The target was an HK97 gp10 family phage protein from an uncultured Caudovirales phage.

Target sequence: MANDITMNVNIKNTISSSLAKIQKKLDALPKEAFNEFVKETPIRSGNARRNTKLVGDEIRANYPYAKRLDEGYSQQSPDGMVKPTEAFLQKRMKQILRGK

Starting antibody Fv, numbered sequentially along each chain: VH: EVQLQQSGPELVQPGASVKISCKTSGYTLTNPYMHWVKQSHGKSLEWIGGIYTGDGKTSYKQSFKDKATLTVDKSSSTAYMELNSLTSEDSAVYYCATPRSSYWGQGTLVTVSA VL: DILLTQSPAILSVSPGERVSFSCRASQSIGSYLHWFQQRINGSPRLLIEYASNSASGIPSRFSGSGSGTDFTLTINSVESEDIADYYCQQRRQYPITFGSGTKLEIK

Predicted structure:
Amino acid sequence: MANDITMNVNIKNTISSSLAKIQKKLDALPKEAFNEFVKETPIRSGNARRNTKLVGDEIRANYPYAKRLDEGYSQQSPDGMVKPTEAFLQKRMKQILRGK
Amino acid sequence: EVQLQQSGPELVQPGASVKISCKTSGYTLTNPYMHWVKQSHGKSLEWIGGIYTGDGKTSYKQSFKDKATLTVDKSSSTAYMELNSLTSEDSAVYYCATPRSSYWGQGTLVTVSA
Amino acid sequence: DILLTQSPAILSVSPGERVSFSCRASQSIGSYLHWFQQRINGSPRLLIEYASNSASGIPSRFSGSGSGTDFTLTINSVESEDIADYYCQQRRQYPITFGSGTKLEIK
């Protein structure tokens, strides 16, 4: 429990209806972030990936060693999961706001 | 605020050992991974290794496996690197850094001379 | 090990000019390329992470681009305080590796 991590993906958009296409893409971001987080999660037995879930806007890594994986314990993921997922979100947000 | 304070400069003779400290504040050492980096004069930065402070697991660049030993004292929030069998090639500034290189110590100059 | 090749070794420009730093990886590292500034007698300072994301508190004149093997750091309008060495770093895999650096000089 204490070594679990939770990443909250909170996307706010209060812009006018003329940006409806942008809103739709923003609404998909929690799932995109979840897929990126799982992709960055090290594979050993698959347990870490199986115990990673998206609940609403919240990515939950529910296993006792999540925190040390996020800190670079595994040779597969020097940067862990949270920081690369944040970087992905920042890039994706820029793309969406530019109409991409 | 995270701060990394390293021990002061060392002037040592060839063949000796030196132990550099890196005291942390603004976070706990219970689970952080601490990295160590060498910077020789006029040369780039070279990752030495890291230590996971929760269980003491170490990881070293192959060229440093017989040169450096990383340890941690959780009670004093201090990470250590010991360099053994010093030669002039070990003269450098040594840094500690947090995961993802977000925070760096001020550096410790080690000078090896006869 | 992933080799990072920085070029040129030295850039010499006038204040207000745009300057670009090159870093090339020996294999694809996706976006796991990060840029650091090191002023004389200073510790490395994170500028750009994940190729294009500015670190907290970094002036907007700094930007990064690239993915895969070719990466660029750009200073849009160089200021005198930007005199420093600039390093790229990869964290796609251990061992973590750095480029050899590019020294920025102001004419």

All structures and binding changes here were computed predictions, not laboratory measurements.

The first variant carried light-chain S52T in CDR-L2, where the serine grazed target K91. The mutation left the antibody an equally good binder in the prediction, so the starting design remained the incumbent, the best so far. Threonine was just as peripheral, and losing a hydrogen bond between the light-chain Y50 backbone and target K91 had no evident cost.

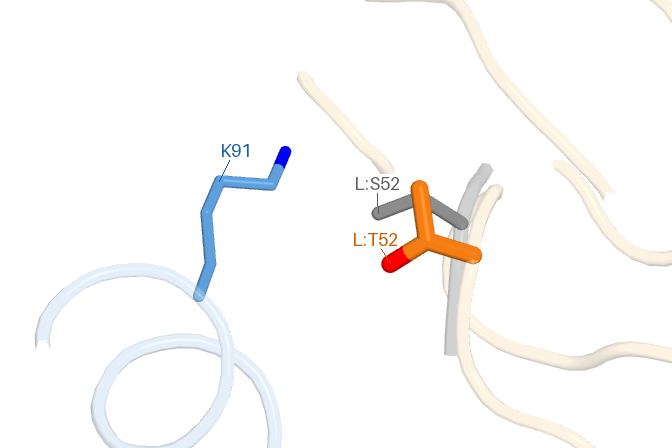
Light-chain S52T beside target K91, with the old side chain gray, the new one orange and the target blue. Dashes in these pictures mark polar contacts in a single prediction; a bond that most other predictions lack is treated as absent in the text.

Heavy-chain P99A replaced a CDR-H3 proline that brushed target E71. Following this mutation, the target was predicted to be bound about as well as by the incumbent, which stayed. Alanine made similarly faint contact, while light-chain Y32 and Y50 stopped packing against target D79. Proline's rigidity seemed dispensable.

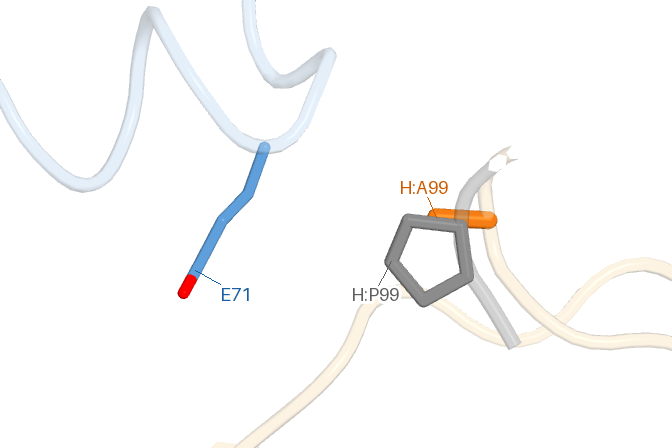
Heavy-chain P99A beside target E71.

Heavy-chain Y33R changed a CDR-H1 tyrosine that lightly touched target E71 and G72. In this variant, the modelled hold on the target was essentially unchanged, and the mutation was not kept. Arginine hydrogen-bonded to the target P78 backbone, and heavy-chain D55 gained a salt bridge with target R68. However, heavy-chain R100 lost its bonds to the target backbone, so gains and losses may have cancelled.

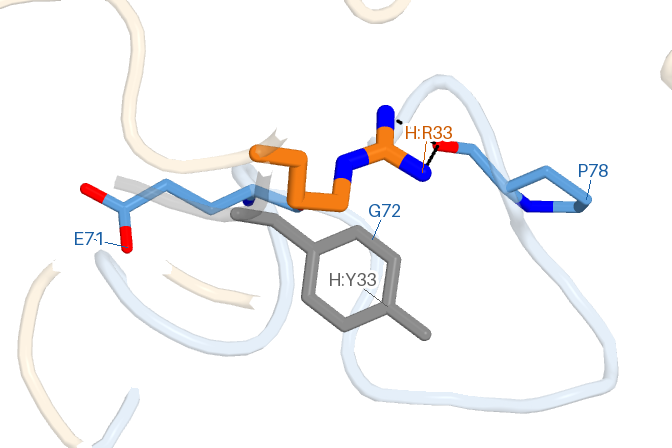
Heavy-chain Y33R with target E71, G72 and P78.

Light-chain S52V revisited the serine bordering target K91. Next to the incumbent, this variant was predicted to bind about equally well, and serine stayed. Valine found no lasting contact, and the light-chain Y50 backbone bond disappeared again. Both substitutions suggested that this position contributed little.

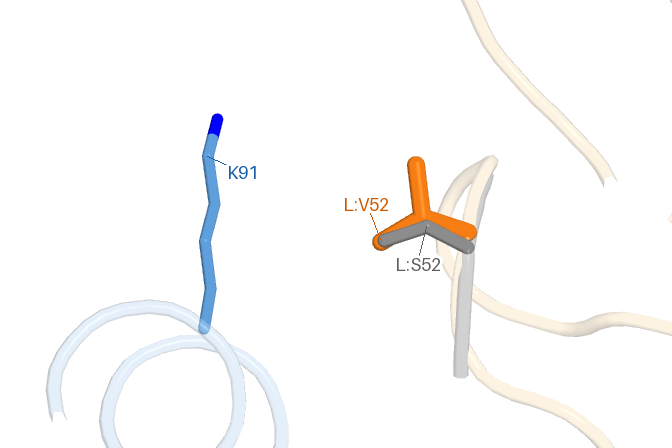
Light-chain S52V beside target K91.

Heavy-chain R100Y replaced a CDR-H3 arginine that hydrogen-bonded to the backbones of target D70 and D79 and lay against D79 and K83. The variant bound better, according to the prediction, and became the incumbent. Tyrosine kept the packing without those bonds. A neutral ring plausibly suited the neighbourhood of target K83 better than another positive charge.

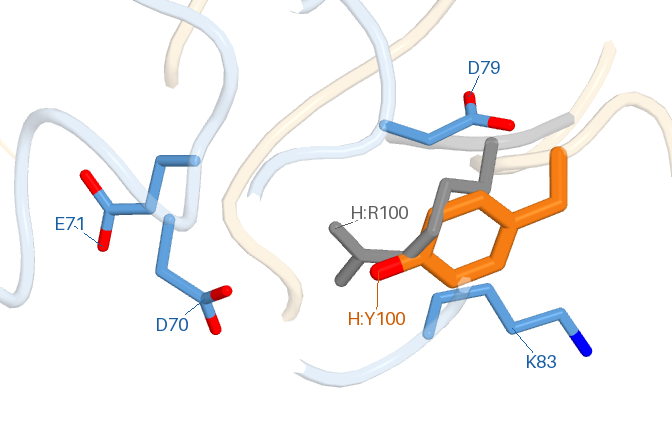
Heavy-chain R100Y with target D70, E71, D79 and K83.

Light-chain R91Y made the same exchange in CDR-L3, where arginine packed against target D79 and formed a salt bridge with it. This left the antibody a far weaker predicted binder, and the variant was discarded. It could not be placed reliably on the target, so its contacts were unknown. The lost charge pair and the ring's bulk were both possible causes.

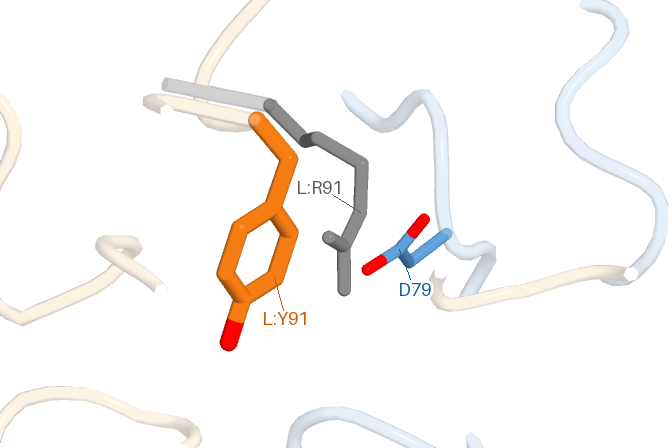
Light-chain R91Y beside target D79.

Light-chain R92Q+Y94F also altered CDR-L3. The arginine formed a salt bridge with target E40, while the tyrosine bonded to the backbones of target G72 and Q75 and rested against Q75 and P78. Following these mutations, the target was expected to be bound worse than by the incumbent, and neither was kept. Glutamine only skimmed target Q76 and P78, and phenylalanine retained the packing but neither hydrogen bond. Either set of polar losses could have mattered.

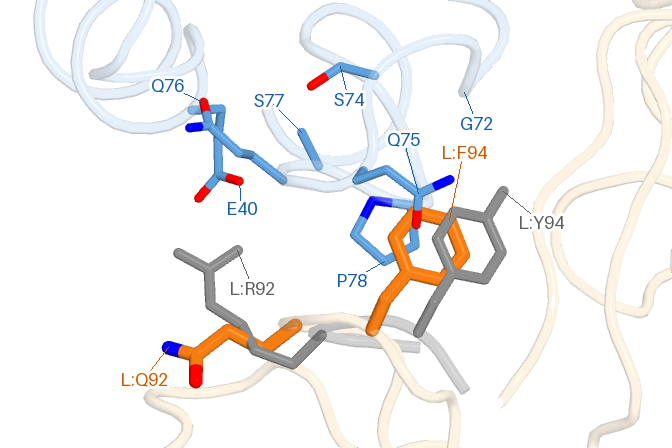
Light-chain R92Q+Y94F with target E40, G72 and S74 through P78.

Light-chain Y50R replaced a CDR-L2 tyrosine that hydrogen-bonded to target D79 and covered the target's helical K83, P84 and A87. In this variant, the predicted hold on the target was far weaker, so tyrosine stayed. No dependable binding arrangement emerged. Arginine presumably sacrificed the ring's fit against the helix while bringing positive charge near target K83.

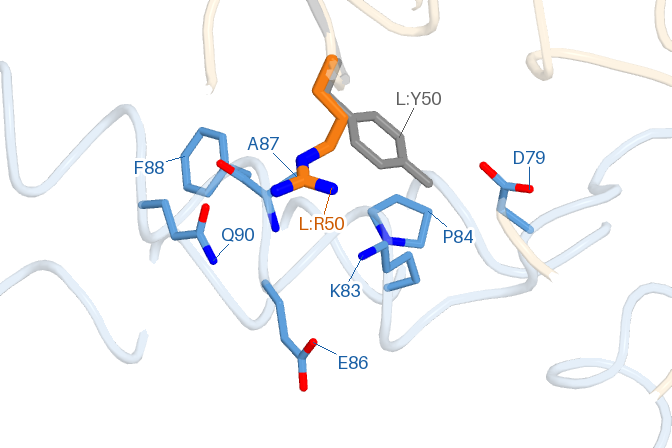
Light-chain Y50R, laid onto the earlier design's pose, with target residues including D79, K83, P84 and A87.

Heavy-chain Y52H changed a CDR-H2 tyrosine that lay against target E71 and Y73 and bonded to the G72 backbone. Next to the incumbent, this variant was predicted to bind better, and it took over. Histidine preserved the packing and hydrogen-bonded to target E71, which heavy-chain N31 now also contacted. The smaller polar ring probably complemented that acidic side chain better.

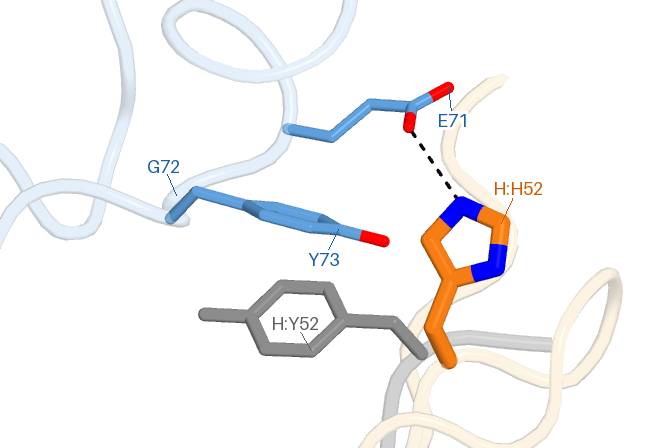
Heavy-chain Y52H with target E71, G72 and Y73.

Heavy-chain Y100L + light-chain Y32G removed two rings. The first packed against target D79 and K83; the second, in CDR-L1, hydrogen-bonded to target E40 and lay against E40 and P84. The variant bound worse, by the prediction, and was dropped. Neither replacement kept a steady contact, although heavy-chain Y33 gained packing with target E71. The loss of either ring could have been responsible.

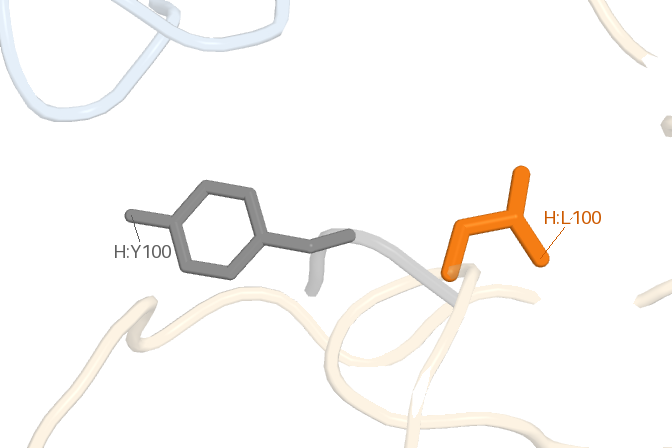
Heavy-chain Y100L, with the old binder laid onto the new pose and no target residue near enough to draw.

Light-chain Y94G removed a side chain that bonded to the target G72 backbone and rested against target S74, Q75 and P78. The mutation left predicted binding about as good as before, and the incumbent stood. Glycine retained only the backbone-to-backbone bond with target Q75. Despite its contacts, the tyrosine side chain apparently added little net benefit.

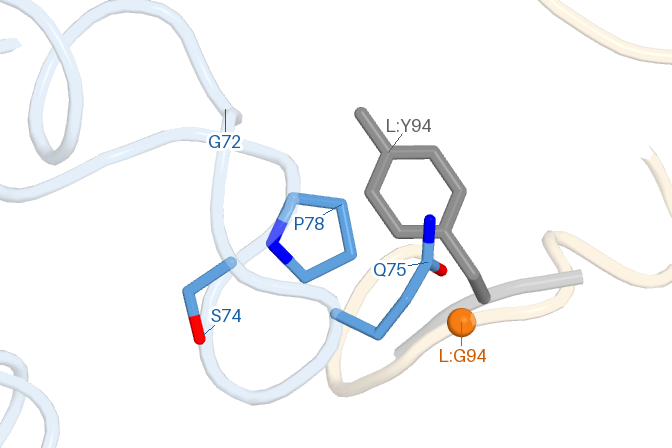
Light-chain Y94G with target G72, S74, Q75 and P78.

Heavy-chain Y100V + light-chain S31G changed the tyrosine against target D79 and K83 and a CDR-L1 serine that scarcely reached target K91. Following these mutations, the target was predicted to be bound worse than by the incumbent, which remained. Valine still packed against both partners, while glycine had no stable contact. Heavy-chain Y33 gained packing with target E71, and light-chain Y94 lost it with target S74. Valine's smaller surface or glycine's flexibility might have hurt, but the contacts gave no clear answer.

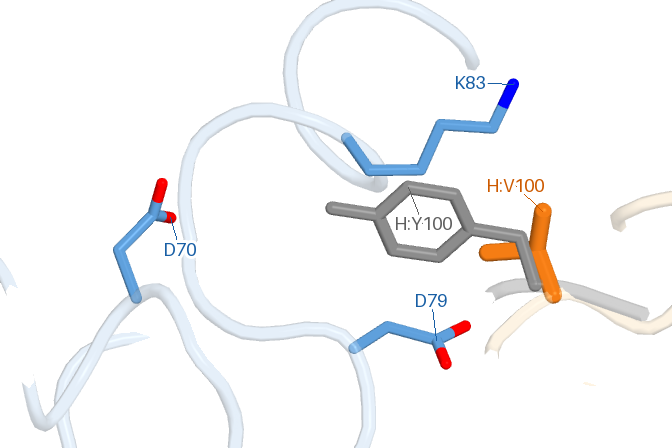
Heavy-chain Y100V with target D70, D79 and K83.

Heavy-chain Y33R + light-chain Y94W replaced one tyrosine now lying against target Y73 and another contacting target G72, S74, Q75 and P78. In this variant, the computed hold on the target was stronger, and both mutations were carried forward. Arginine kept the packing and bonded to the target E71 backbone. Tryptophan kept the contacts except that with target S74, and its backbone made an additional bond to target Q75. Heavy-chain D55 traded its hydrogen bond to target Y73 for a salt bridge with target R68. This polar network may have helped, but neither mutation could be credited alone, since heavy-chain Y33R had been neutral only in an earlier background.

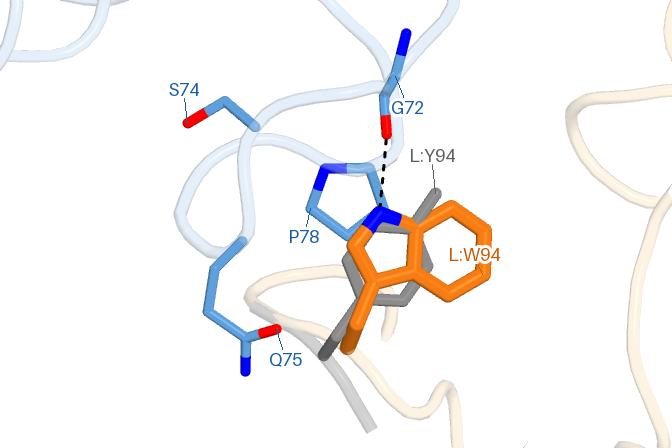
Light-chain Y94W with target G72, S74, Q75 and P78.

Heavy-chain Y100R restored the original arginine where tyrosine lay against target D79 and K83. Next to the incumbent, the variant was modelled as binding worse, and tyrosine stayed. Arginine packed only against target K83, placing like charges close together. This supported repulsion as the explanation for the earlier result at this position.

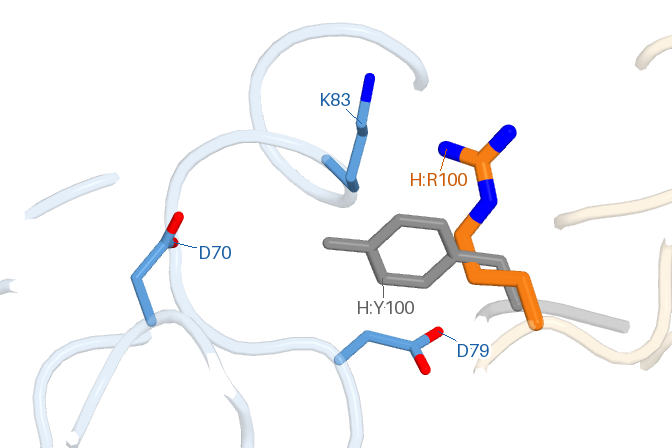
Heavy-chain Y100R with target D70, D79 and K83.

Light-chain Y32K replaced the tyrosine that hydrogen-bonded to target E40 and packed against E40 and P84. The variant bound better, as computed, and became the incumbent. Lysine gave up the packing but formed a salt bridge with target E40, suggesting that a complementary charge was worth more here than a ring.

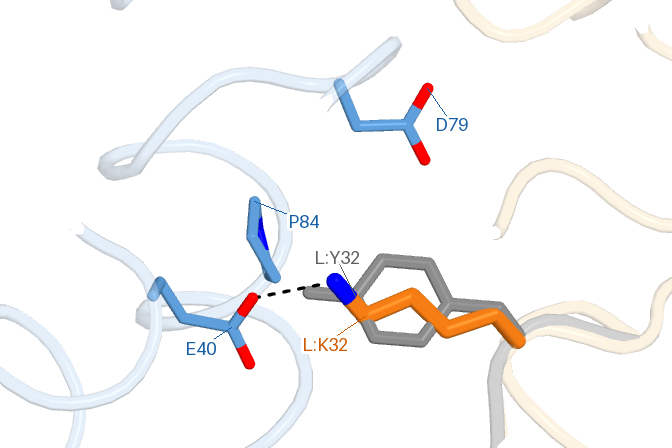
Light-chain Y32K with target E40, D79 and P84.

Light-chain I96D changed a CDR-L3 isoleucine resting against target P78. The mutation left the antibody a weaker predicted binder and was rejected. Aspartate hardly reached the proline. Despite some gains elsewhere, heavy-chain R33 and light-chain W94 lost bonds to the backbones of target E71 and G72, respectively. A carboxylate was probably a poor partner for the nonpolar proline ring.

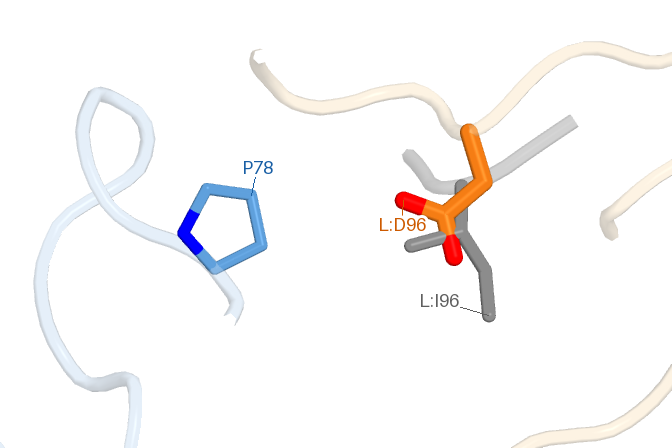
Light-chain I96D beside target P78.

Light-chain R91N replaced the arginine salt-bridged to target D79. Following this mutation, the target was expected to be bound worse than by the incumbent, so arginine stayed. Asparagine hydrogen-bonded to target D79, and light-chain S52 gained a bond to target K91, but heavy-chain R33 lost contacts with target E71 and Y73. Both neutral replacements tried here had fared worse, pointing to a need for positive charge.

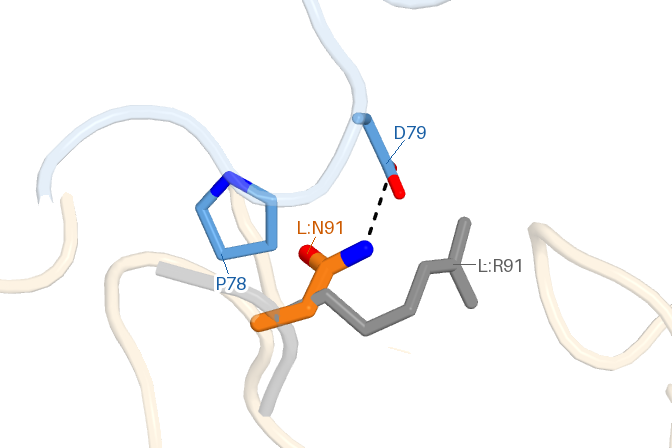
Light-chain R91N with target P78 and D79.

Heavy-chain N31D changed a CDR-H1 asparagine lying against target E71. In this variant, the predicted hold on the target was about the same, and the incumbent remained. Aspartate made no persistent contact, perhaps avoiding the like charge, and heavy-chain P32 and R33 also lost contacts. Why these losses cost so little was unclear.

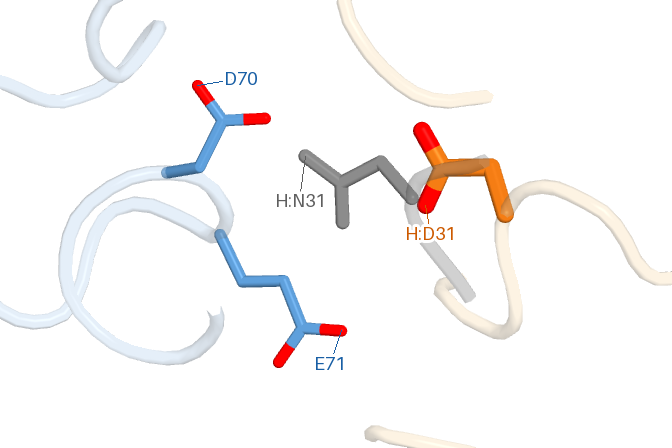
Heavy-chain N31D with target D70 and E71.

The best design overall combined heavy-chain Y33R+Y52H+R100Y with light-chain Y32K+Y94W. It was predicted to bind far better than the start, with a confidently modelled interface.

Final sequence: VH: EVQLQQSGPELVQPGASVKISCKTSGYTLTNPRMHWVKQSHGKSLEWIGGIHTGDGKTSYKQSFKDKATLTVDKSSSTAYMELNSLTSEDSAVYYCATPYSSYWGQGTLVTVSA VL: DILLTQSPAILSVSPGERVSFSCRASQSIGSKLHWFQQRINGSPRLLIEYASNSASGIPSRFSGSGSGTDFTLTINSVESEDIADYYCQQRRQWPITFGSGTKLEIK

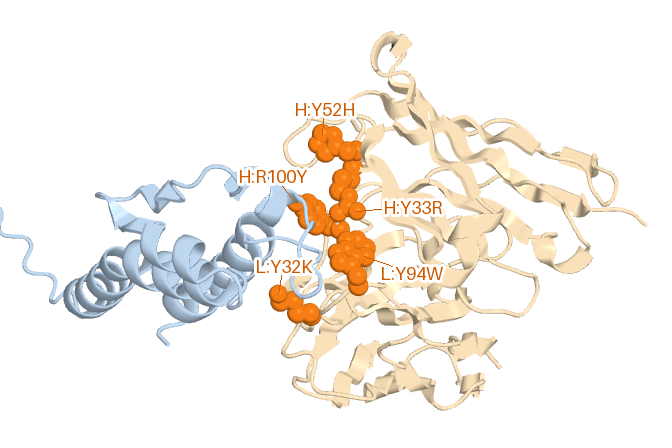
The final complex, with the target pale blue, the binder pale orange and side chains differing from the start as orange spheres.

The predictions favored positive charges facing the target's acids, with light-chain R91 at target D79 and light-chain K32 at target E40. Beside target K83, already paired with light-chain E49, they favored neutral aromatic rings at light-chain Y50 and heavy-chain Y100. Along the target's E71 to P78 stretch, they preferred a small hydrogen-bonding ring at heavy-chain H52, nonpolar packing at light-chain I96 and, as a pair, heavy-chain R33 and light-chain W94 bonding to the target backbone. Light-chain 52 and heavy-chain 31 and 99 tolerated the changes tried without gain. The predictions argued against arginine beside target K83, an acid against target P78, and neutralizing the salt-bridge partner of target D79.